# Swaps in a minibinder against YqgX

The target is the probable metallo-hydrolase YqgX from Bacillus subtilis.

Target sequence: MKWRRMPVGPIQANAYFLISDDQCLIFDPGGEGHKINQYIKEKGLTPLAILLTHAHFDHIGALDEVREKWDIPVYLHQNEKNWLADASLNGSGMLRGIEVTAKPADHLIEGDGELNIGPFHLETLFTPGHSPGSVSYYVKDADLVISGDVLFQGGIGRTDLIGGNQETLLTSIHEKLLTLPEHTLVLSGHGPETDVLTEQDQNPFLNGFSL

Starting binder sequence: MSEEEVEEILREFEELLEEGELDEDEVREFFRERGIRRVHVYPDNVRVYPDADDPGDGYPEAYIVRLRRR

In silico complex, binder last:
């Protein structure tokens, strides 16, 4: 099994590919859909689904271009089911002259659970706080978690946008991410990867006595 | 390095793992001898970065090989 990070769009949100043989999952196709589609074609991959960590505009910008090209289902948390069609909720309405909207998700994630798609065995972790429907995807077989904008190298997601809450975010991180095995790779929605142990030891926002 | 070359190296590594356990230094040496310098060794897997000699924002690909196989 292998993975790839592809920073896309004007604010370089990380799209991810999780790959087993010739089959893949696509996470957060946030922009540059032609580039995403060309990569899939050039590698001879068969995409099975699109999995969204959350429905902010920079994570959904190429959603319909990619889903329609490959005729594949989209997964999103139920708390953000209306955000794909609403530029104000997804934050694109703040970018004058730019509106990002997409068709509804095919499958709604309701919380923590198992998600099995072809050869891929994932655990959905409900990790709200950056947004009300943020999901982290734990892949035990690959020893990684695709966390979206929840946990970053040396930082945490912002909580001042619609449906954001800092106490909720810190609870999500402590209960759902920092409880994973220490060497679990954290694939964040922006910037470089990190791991659970590094953020336990060094993240200034995660000191249990500081905040 | 081509994807086919990387996959051949990974097959060789998996075959070697079937013959016995390797420590971290032996794993690093195996990949280094084959032109792969960036390798992360963990208790139950190895992460291999064949094209990522630069620690910048974009790791183009990473391969995951499980260490507990027969």
């Amino acid at each position: 099994m292998k993975w790839r990070r592809m920073p896309v769009g004007p604010i370089q949100a990380n799209a991810y590919f999780l790959i087993s043989d010739d089959q893949c999952l696509i996470f957060d196709p946030g922009g540059e859909g032609h580039k995403i589609n060309q990569y899939i074609k050039e590698k001879g991959l068969t995409p099975l689904a699109i999995l969204l960590t959350h429905a902010h505009f920079d994570h959904i910008g190429a959603l319909d271009e990619v889903r329609e090209k490959w005729d594949i289902p989209v997964y999103l948390h139920q708390n953000e089911k209306n955000w794909l069609a609403d530029a104000s909720l997804n934050g694109s309405g703040m970018l004058r002259g730019i509106e990002v909207t997409a068709k509804p998700a095919d499958h709604l994630i309701e919380g923590d659970g198992e998600l099995n798609i072809g050869p891929f065995h994932l655990e959905t972790l409900f990790t709200p706080g950056h947004s009300p429907g943020s999901v982290s995807y734990y892949v035990k077989d690959a020893d990684l978690v695709i966390s979206g904008d929840v946990l970053f190298q040396g930082g945490i997601g912002r909580t001042d946008l619609i449906g954001g809450n800092q106490e909720t975010l810190l609870t999500s991180i402590h209960e759902k991410l920092l409880t994973l095995p220490e060497h679990t790779l954290v694939l964040s929605g922006h910037g470089p990867e990190t791991d659970v142990l590094t953020e336990q030891d060094q993240n200034p926002f995660l000191n249990g006595f500081s905040l | 390095m081509s994807e086919e070359e990387v996959e051949e190296i990974l097959r060789e590594f998996e075959e070697l793992l079937e013959e016995g356990e390797l420590d971290e230094d032996e794993v690093r040496e195996f990949f280094r001898e084959r032109g792969i310098r960036r390798v992360h060794v963990y208790p139950d897997n190895v992460r291999v970065y064949p094209d990522a000699d630069d620690p910048g924002d974009g790791y183009p690909e990473a391969y995951i090989v499980r260490l507990r196989r027969r």

All structures here are computed models, and the effects on binding are estimates that no experiment has tested.

## R47Y/P60F

With R47Y/P60F, the binder is predicted to grip the target about as well as the starting design. The swaps put aromatic rings in place of a charged residue in binder strand 2 and a proline in strand 3. Neither design settles into a reliable position on the target, so there are no contacts to compare. The starting design stays as the reference, the best design so far.

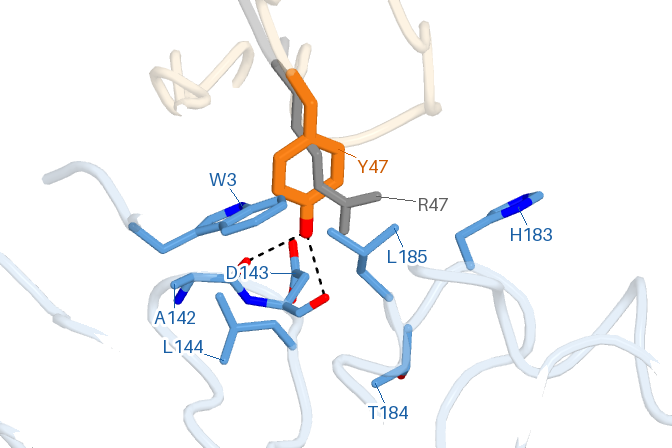
R47Y, with the old side chain in gray, the new one in orange, and target residues including W3, D143 and H183 in blue. In every panel, a dashed line is a polar contact in that particular model; some don't hold up in repeat predictions, and the text doesn't count them.

## P43H/Y59W

For the binder carrying P43H/Y59W, modeled association is disfavored relative to the reference. Both swaps sit in binder loops, where one removes proline's backbone constraint and the other enlarges an aromatic side chain. The binding mode is uncertain before and after, leaving the decline unexplained, and neither swap is kept.

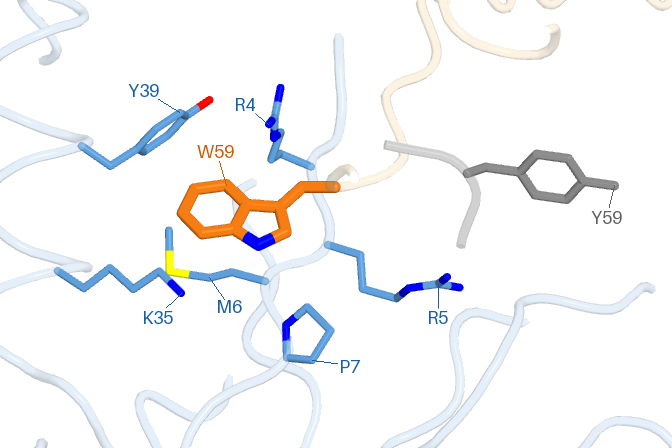
Y59W near target R4, M6, P7 and K35, with the old binder laid onto the new pose.

## A62S/I64L

As for A62S/I64L, the candidate is expected to bind worse than the reference. In binder strand 3, a small side chain gains a hydroxyl and isoleucine gives way to an isomer without beta branching. Leucine generally favors strands less, but with no dependable complex the cause stays open. The pair is dropped.

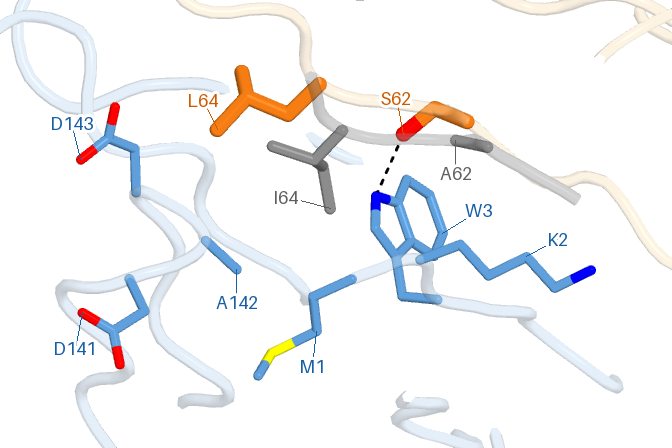
A62S/I64L beside target M1, W3, D141 and A142.

## E7Y

Once E7Y is in the sequence, predicted affinity is lower. Binder helix 1 trades a negatively charged, helix-friendly residue for a bulky ring. Neither version docks convincingly, so contacts offer no explanation, and the binder keeps E7.

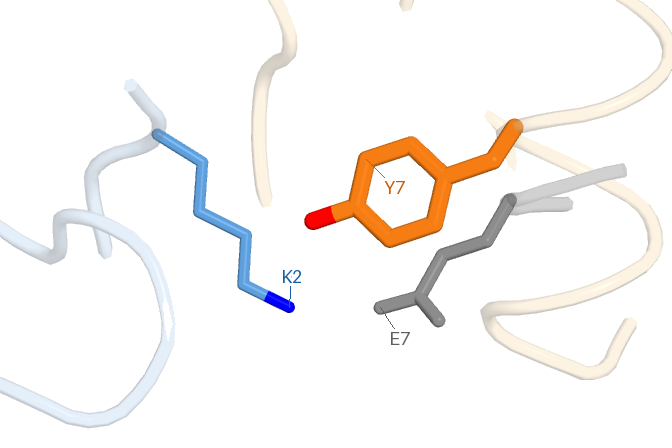
E7Y shown with target K2.

## E61Y/A62L

Introduced into the binder, E61Y/A62L compromises the computed affinity. Binder strand 3 loses an acid and gains bulk at neighboring positions. Despite the extra hydrophobic surface, the candidate's placement is still unresolved, and the starting design remains the reference.

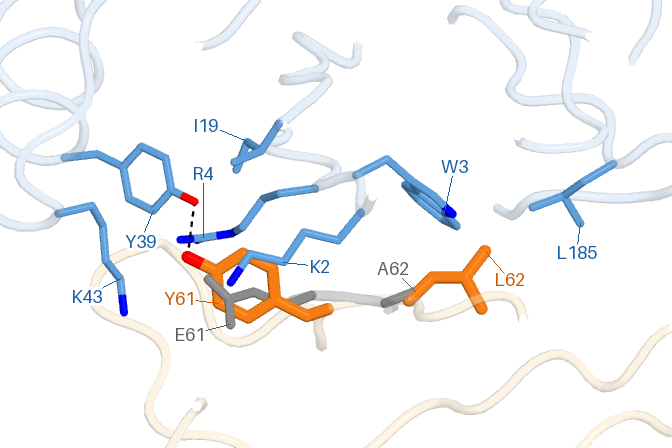
E61Y/A62L among target residues including K2, W3, R4 and Y39.

## Y49N/G58E

The predicted effect of Y49N/G58E on binding is detrimental. A small amide replaces an aromatic ring in binder strand 2, and a flexible loop glycine becomes an acid. Neither design has a trustworthy interface from which to read a cause. Both swaps are discarded.

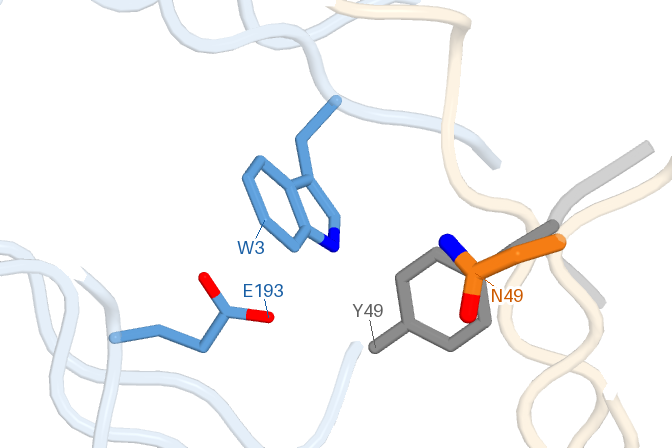
Y49N shown with target W3 and E193.

## N45Q/P60V

With N45Q/P60V, the binder is predicted to grip the target far better, and a well-defined complex appears. In binder strand 2, Q45 rests against target D143. In strand 3, V60 packs against target W3 and R5 and makes a backbone-to-backbone hydrogen bond with R5.

Proline has no backbone NH and fits poorly in a regular strand, whereas beta-branched valine favors an extended chain. This plausibly helps binder strand 3 pair with the target's N-terminal strand. Removing proline may not be enough, since P60F brings no gain alongside R47Y. Neither N45Q nor P60V is tested alone, so they share the credit, and this candidate becomes the reference.

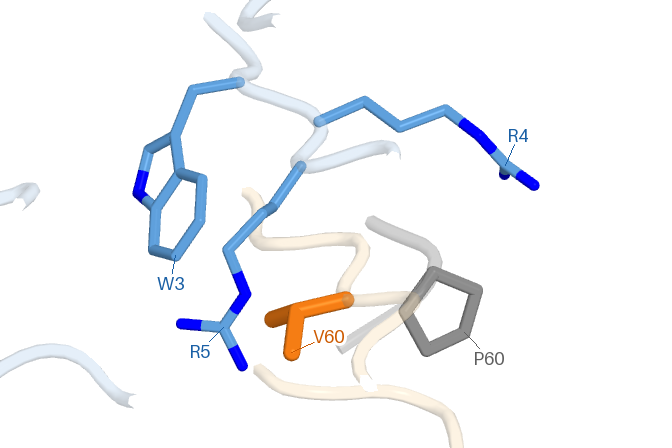
P60V beside target W3, R4 and R5.

## Q45K/D57P

For the binder carrying Q45K/D57P, computed association is less favorable than for the reference. Binder K45 lies against target D143 as glutamine does, but forms no salt bridge despite the opposite charges. In the binder loop, D57 only grazes target P7, while P57 brushes R5, P7, N14, G191 and P192.

Elsewhere, binder R47 gains contacts with target A142 and D143, binder G56 gains a hydrogen bond to target R5, and binder D44 no longer sits near the like charge of target D143. However, binder Y59 loses its hydrogen bond to target K35, and binder E61 stops packing against target K2. These mixed changes point to no single cause. The pair is not kept.

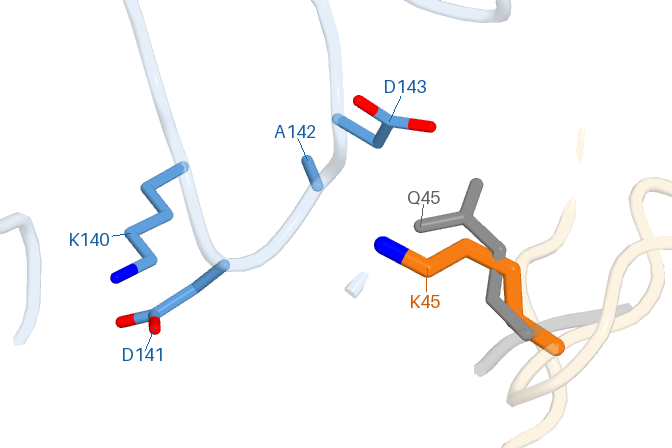
Q45K near target K140, D141, A142 and D143.

## E7Q/G58M

As for E7Q/G58M, the candidate ends up binding far worse in the prediction and loses its defined position on the target. In the reference, binder E7 in helix 1 makes no lasting target contact, while the backbone of binder G58 hydrogen bonds to target R5. Glycine may allow a loop shape that methionine cannot easily adopt, although a contribution from E7Q cannot be excluded. The reference stands.

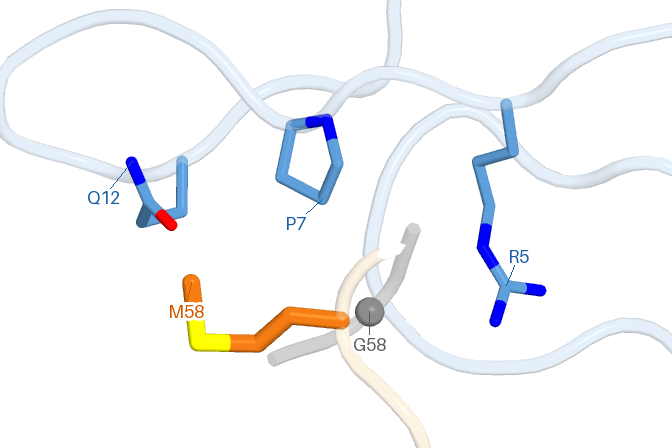
G58M shown with target R5, P7 and Q12.

## Y42P/Y59V

Once Y42P/Y59V is in the sequence, predicted affinity is far higher. Both positions lie in binder loops. P42 preserves the tyrosine's contact with target H183, and binder P43 now joins it there. Y59 packs against target M6 and P7 and hydrogen bonds to K35, whereas V59 leans on target R4 instead. Binder D44 also ceases to crowd the like-charged target D143.

Proline may stiffen its loop in a useful shape, and valine may favor an extended backbone leading into strand 3. Charge relief could help, though it also occurs with Q45K/D57P without a net gain. The swaps cannot be judged separately, and both enter the new reference.

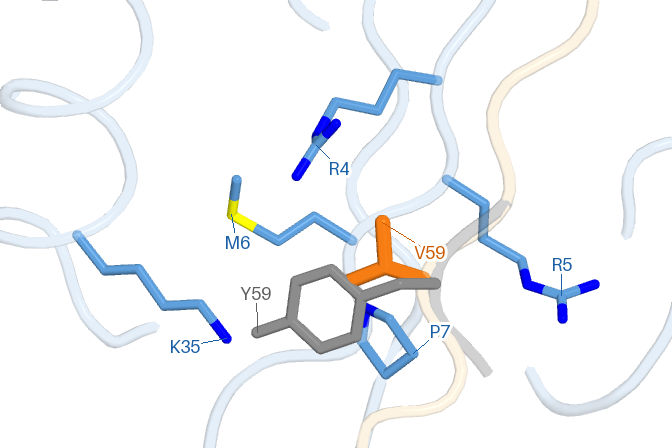
Y59V among target R4, R5, M6, P7 and K35.

## P43L/I64M

Introduced into the binder, P43L/I64M gives a reduced modeled affinity. Binder loop residue 43 still touches target H183. In strand 3, M64 retains isoleucine's backbone hydrogen bond with target M1 and its packing against W3 and A142, and adds packing against M1. Binder E3 and G56 gain contacts with target K43 and R5, respectively.

However, binder D44 again approaches target D143. Repulsion between these acids, or a looser loop, may outweigh the added contacts. Neither swap carries forward.

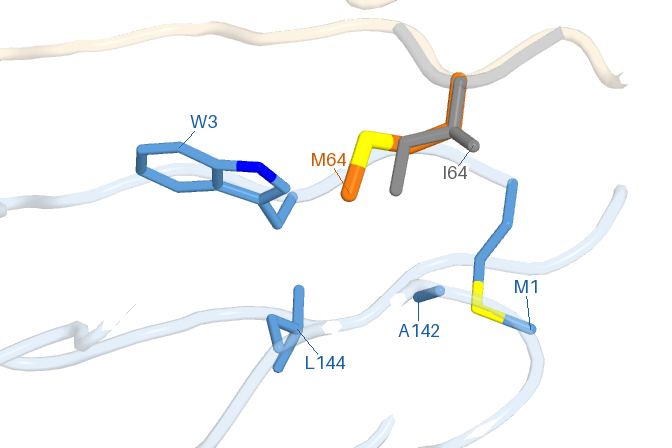
I64M beside target M1, W3, A142 and L144.

## R47M/I64L

The effect of R47M/I64L on binding is computed to be unfavorable. Binder R47 in strand 2 hydrogen bonds to the backbone of target D143 and H183. Methionine's side chain cannot donate these bonds and instead lies against target W3 and L185. Binder L64 keeps the backbone bond to target M1 and the contact with A142, but trades packing against W3 for M1.

The lost hydrogen bonds are a plausible cost, though I64L may also contribute. The reference is unchanged.

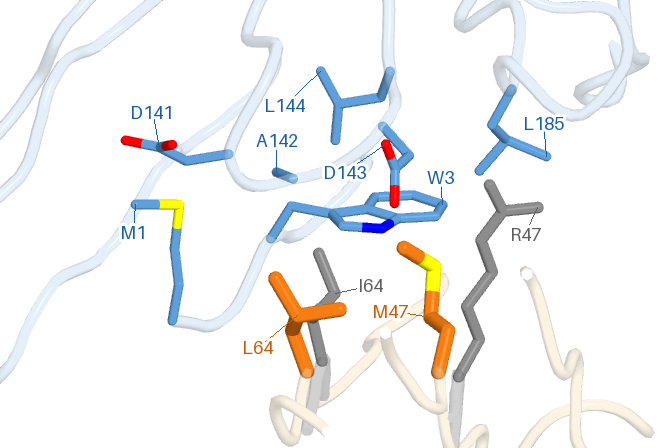
R47M/I64L among target residues including M1, W3, D143 and L185.

## D57S

With D57S, the binder is expected to grip the target better. This binder loop position stays peripheral: aspartate just skims target P7, and serine skims P7 and Q12. The swap is made alone, so the gain belongs to it, but such faint contacts do not explain it. A small, neutral side chain may suit the loop or cost less to desolvate. This candidate becomes the reference.

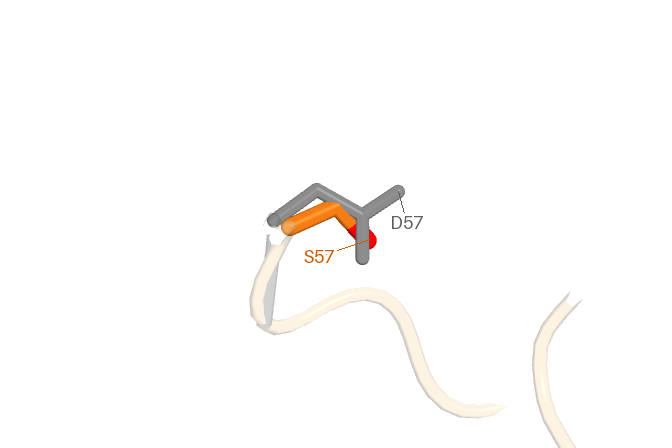
D57S, with no target residue close enough to be drawn.

## Y49K

For the binder carrying Y49K, predicted association is strongly disfavored relative to the reference. Binder Y49 in strand 2 packs against target W3, and with lysine there the model no longer places the binder reliably. The ring probably offers tryptophan a broad surface that a flexible, charged chain cannot replace, and it may support the binder's own sheet. The decline with Y49N/G58E is compatible with this reading. The swap is dropped.

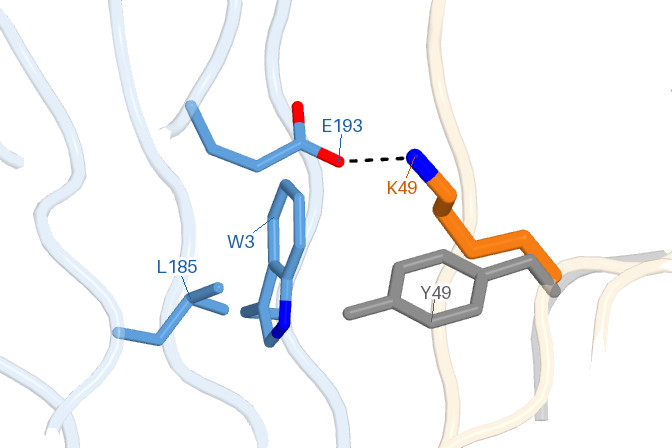
Y49K shown with target W3, L185 and E193.

## Y42P/N45Q/D57S/Y59V/P60V

The best design overall carries these five swaps. It is predicted to bind far better than the starting design, with a confidently modeled interface.

Final binder sequence: MSEEEVEEILREFEELLEEGELDEDEVREFFRERGIRRVHVPPDQVRVYPDADDPGSGVVEAYIVRLRRR

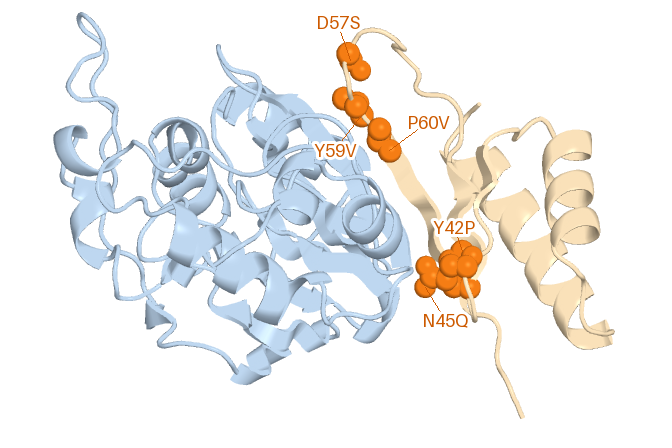
The whole final complex, with the target in pale blue, the binder in pale orange and the side chains that differ from the start as orange spheres.

## What YqgX wants from a binder

The predictions favor a binder strand paired with the target's N-terminal strand, with binder V60, A62 and I64 making backbone hydrogen bonds to target R5, W3 and M1, respectively. Target W3 is covered by an aromatic ring at binder position 49 and compact nonpolar side chains at 60 and 62. Leading into the strand, the favored binder loop has serine at 57, glycine at 58 and valine at 59.

Complementary charges surround this core in the model. Binder E3 pairs with target K2 and K43, binder E61 with target K2 and R4, and binder R38 and R66 with target E193 and D141, respectively. Binder Q45 and R47 supply hydrogen bonds around target D143, while binder prolines 42 and 43 rest against target H183.

The predictions argue most directly against lysine at binder position 49. Paired swaps suggest, less firmly, avoiding proline at binder positions 57 and 60, larger residues at 58 and 62, and replacements for binder P43, R47 or I64. They also tend to favor keeping binder D44 away from target D143, and they do not reliably reward added bulk or extra contacts.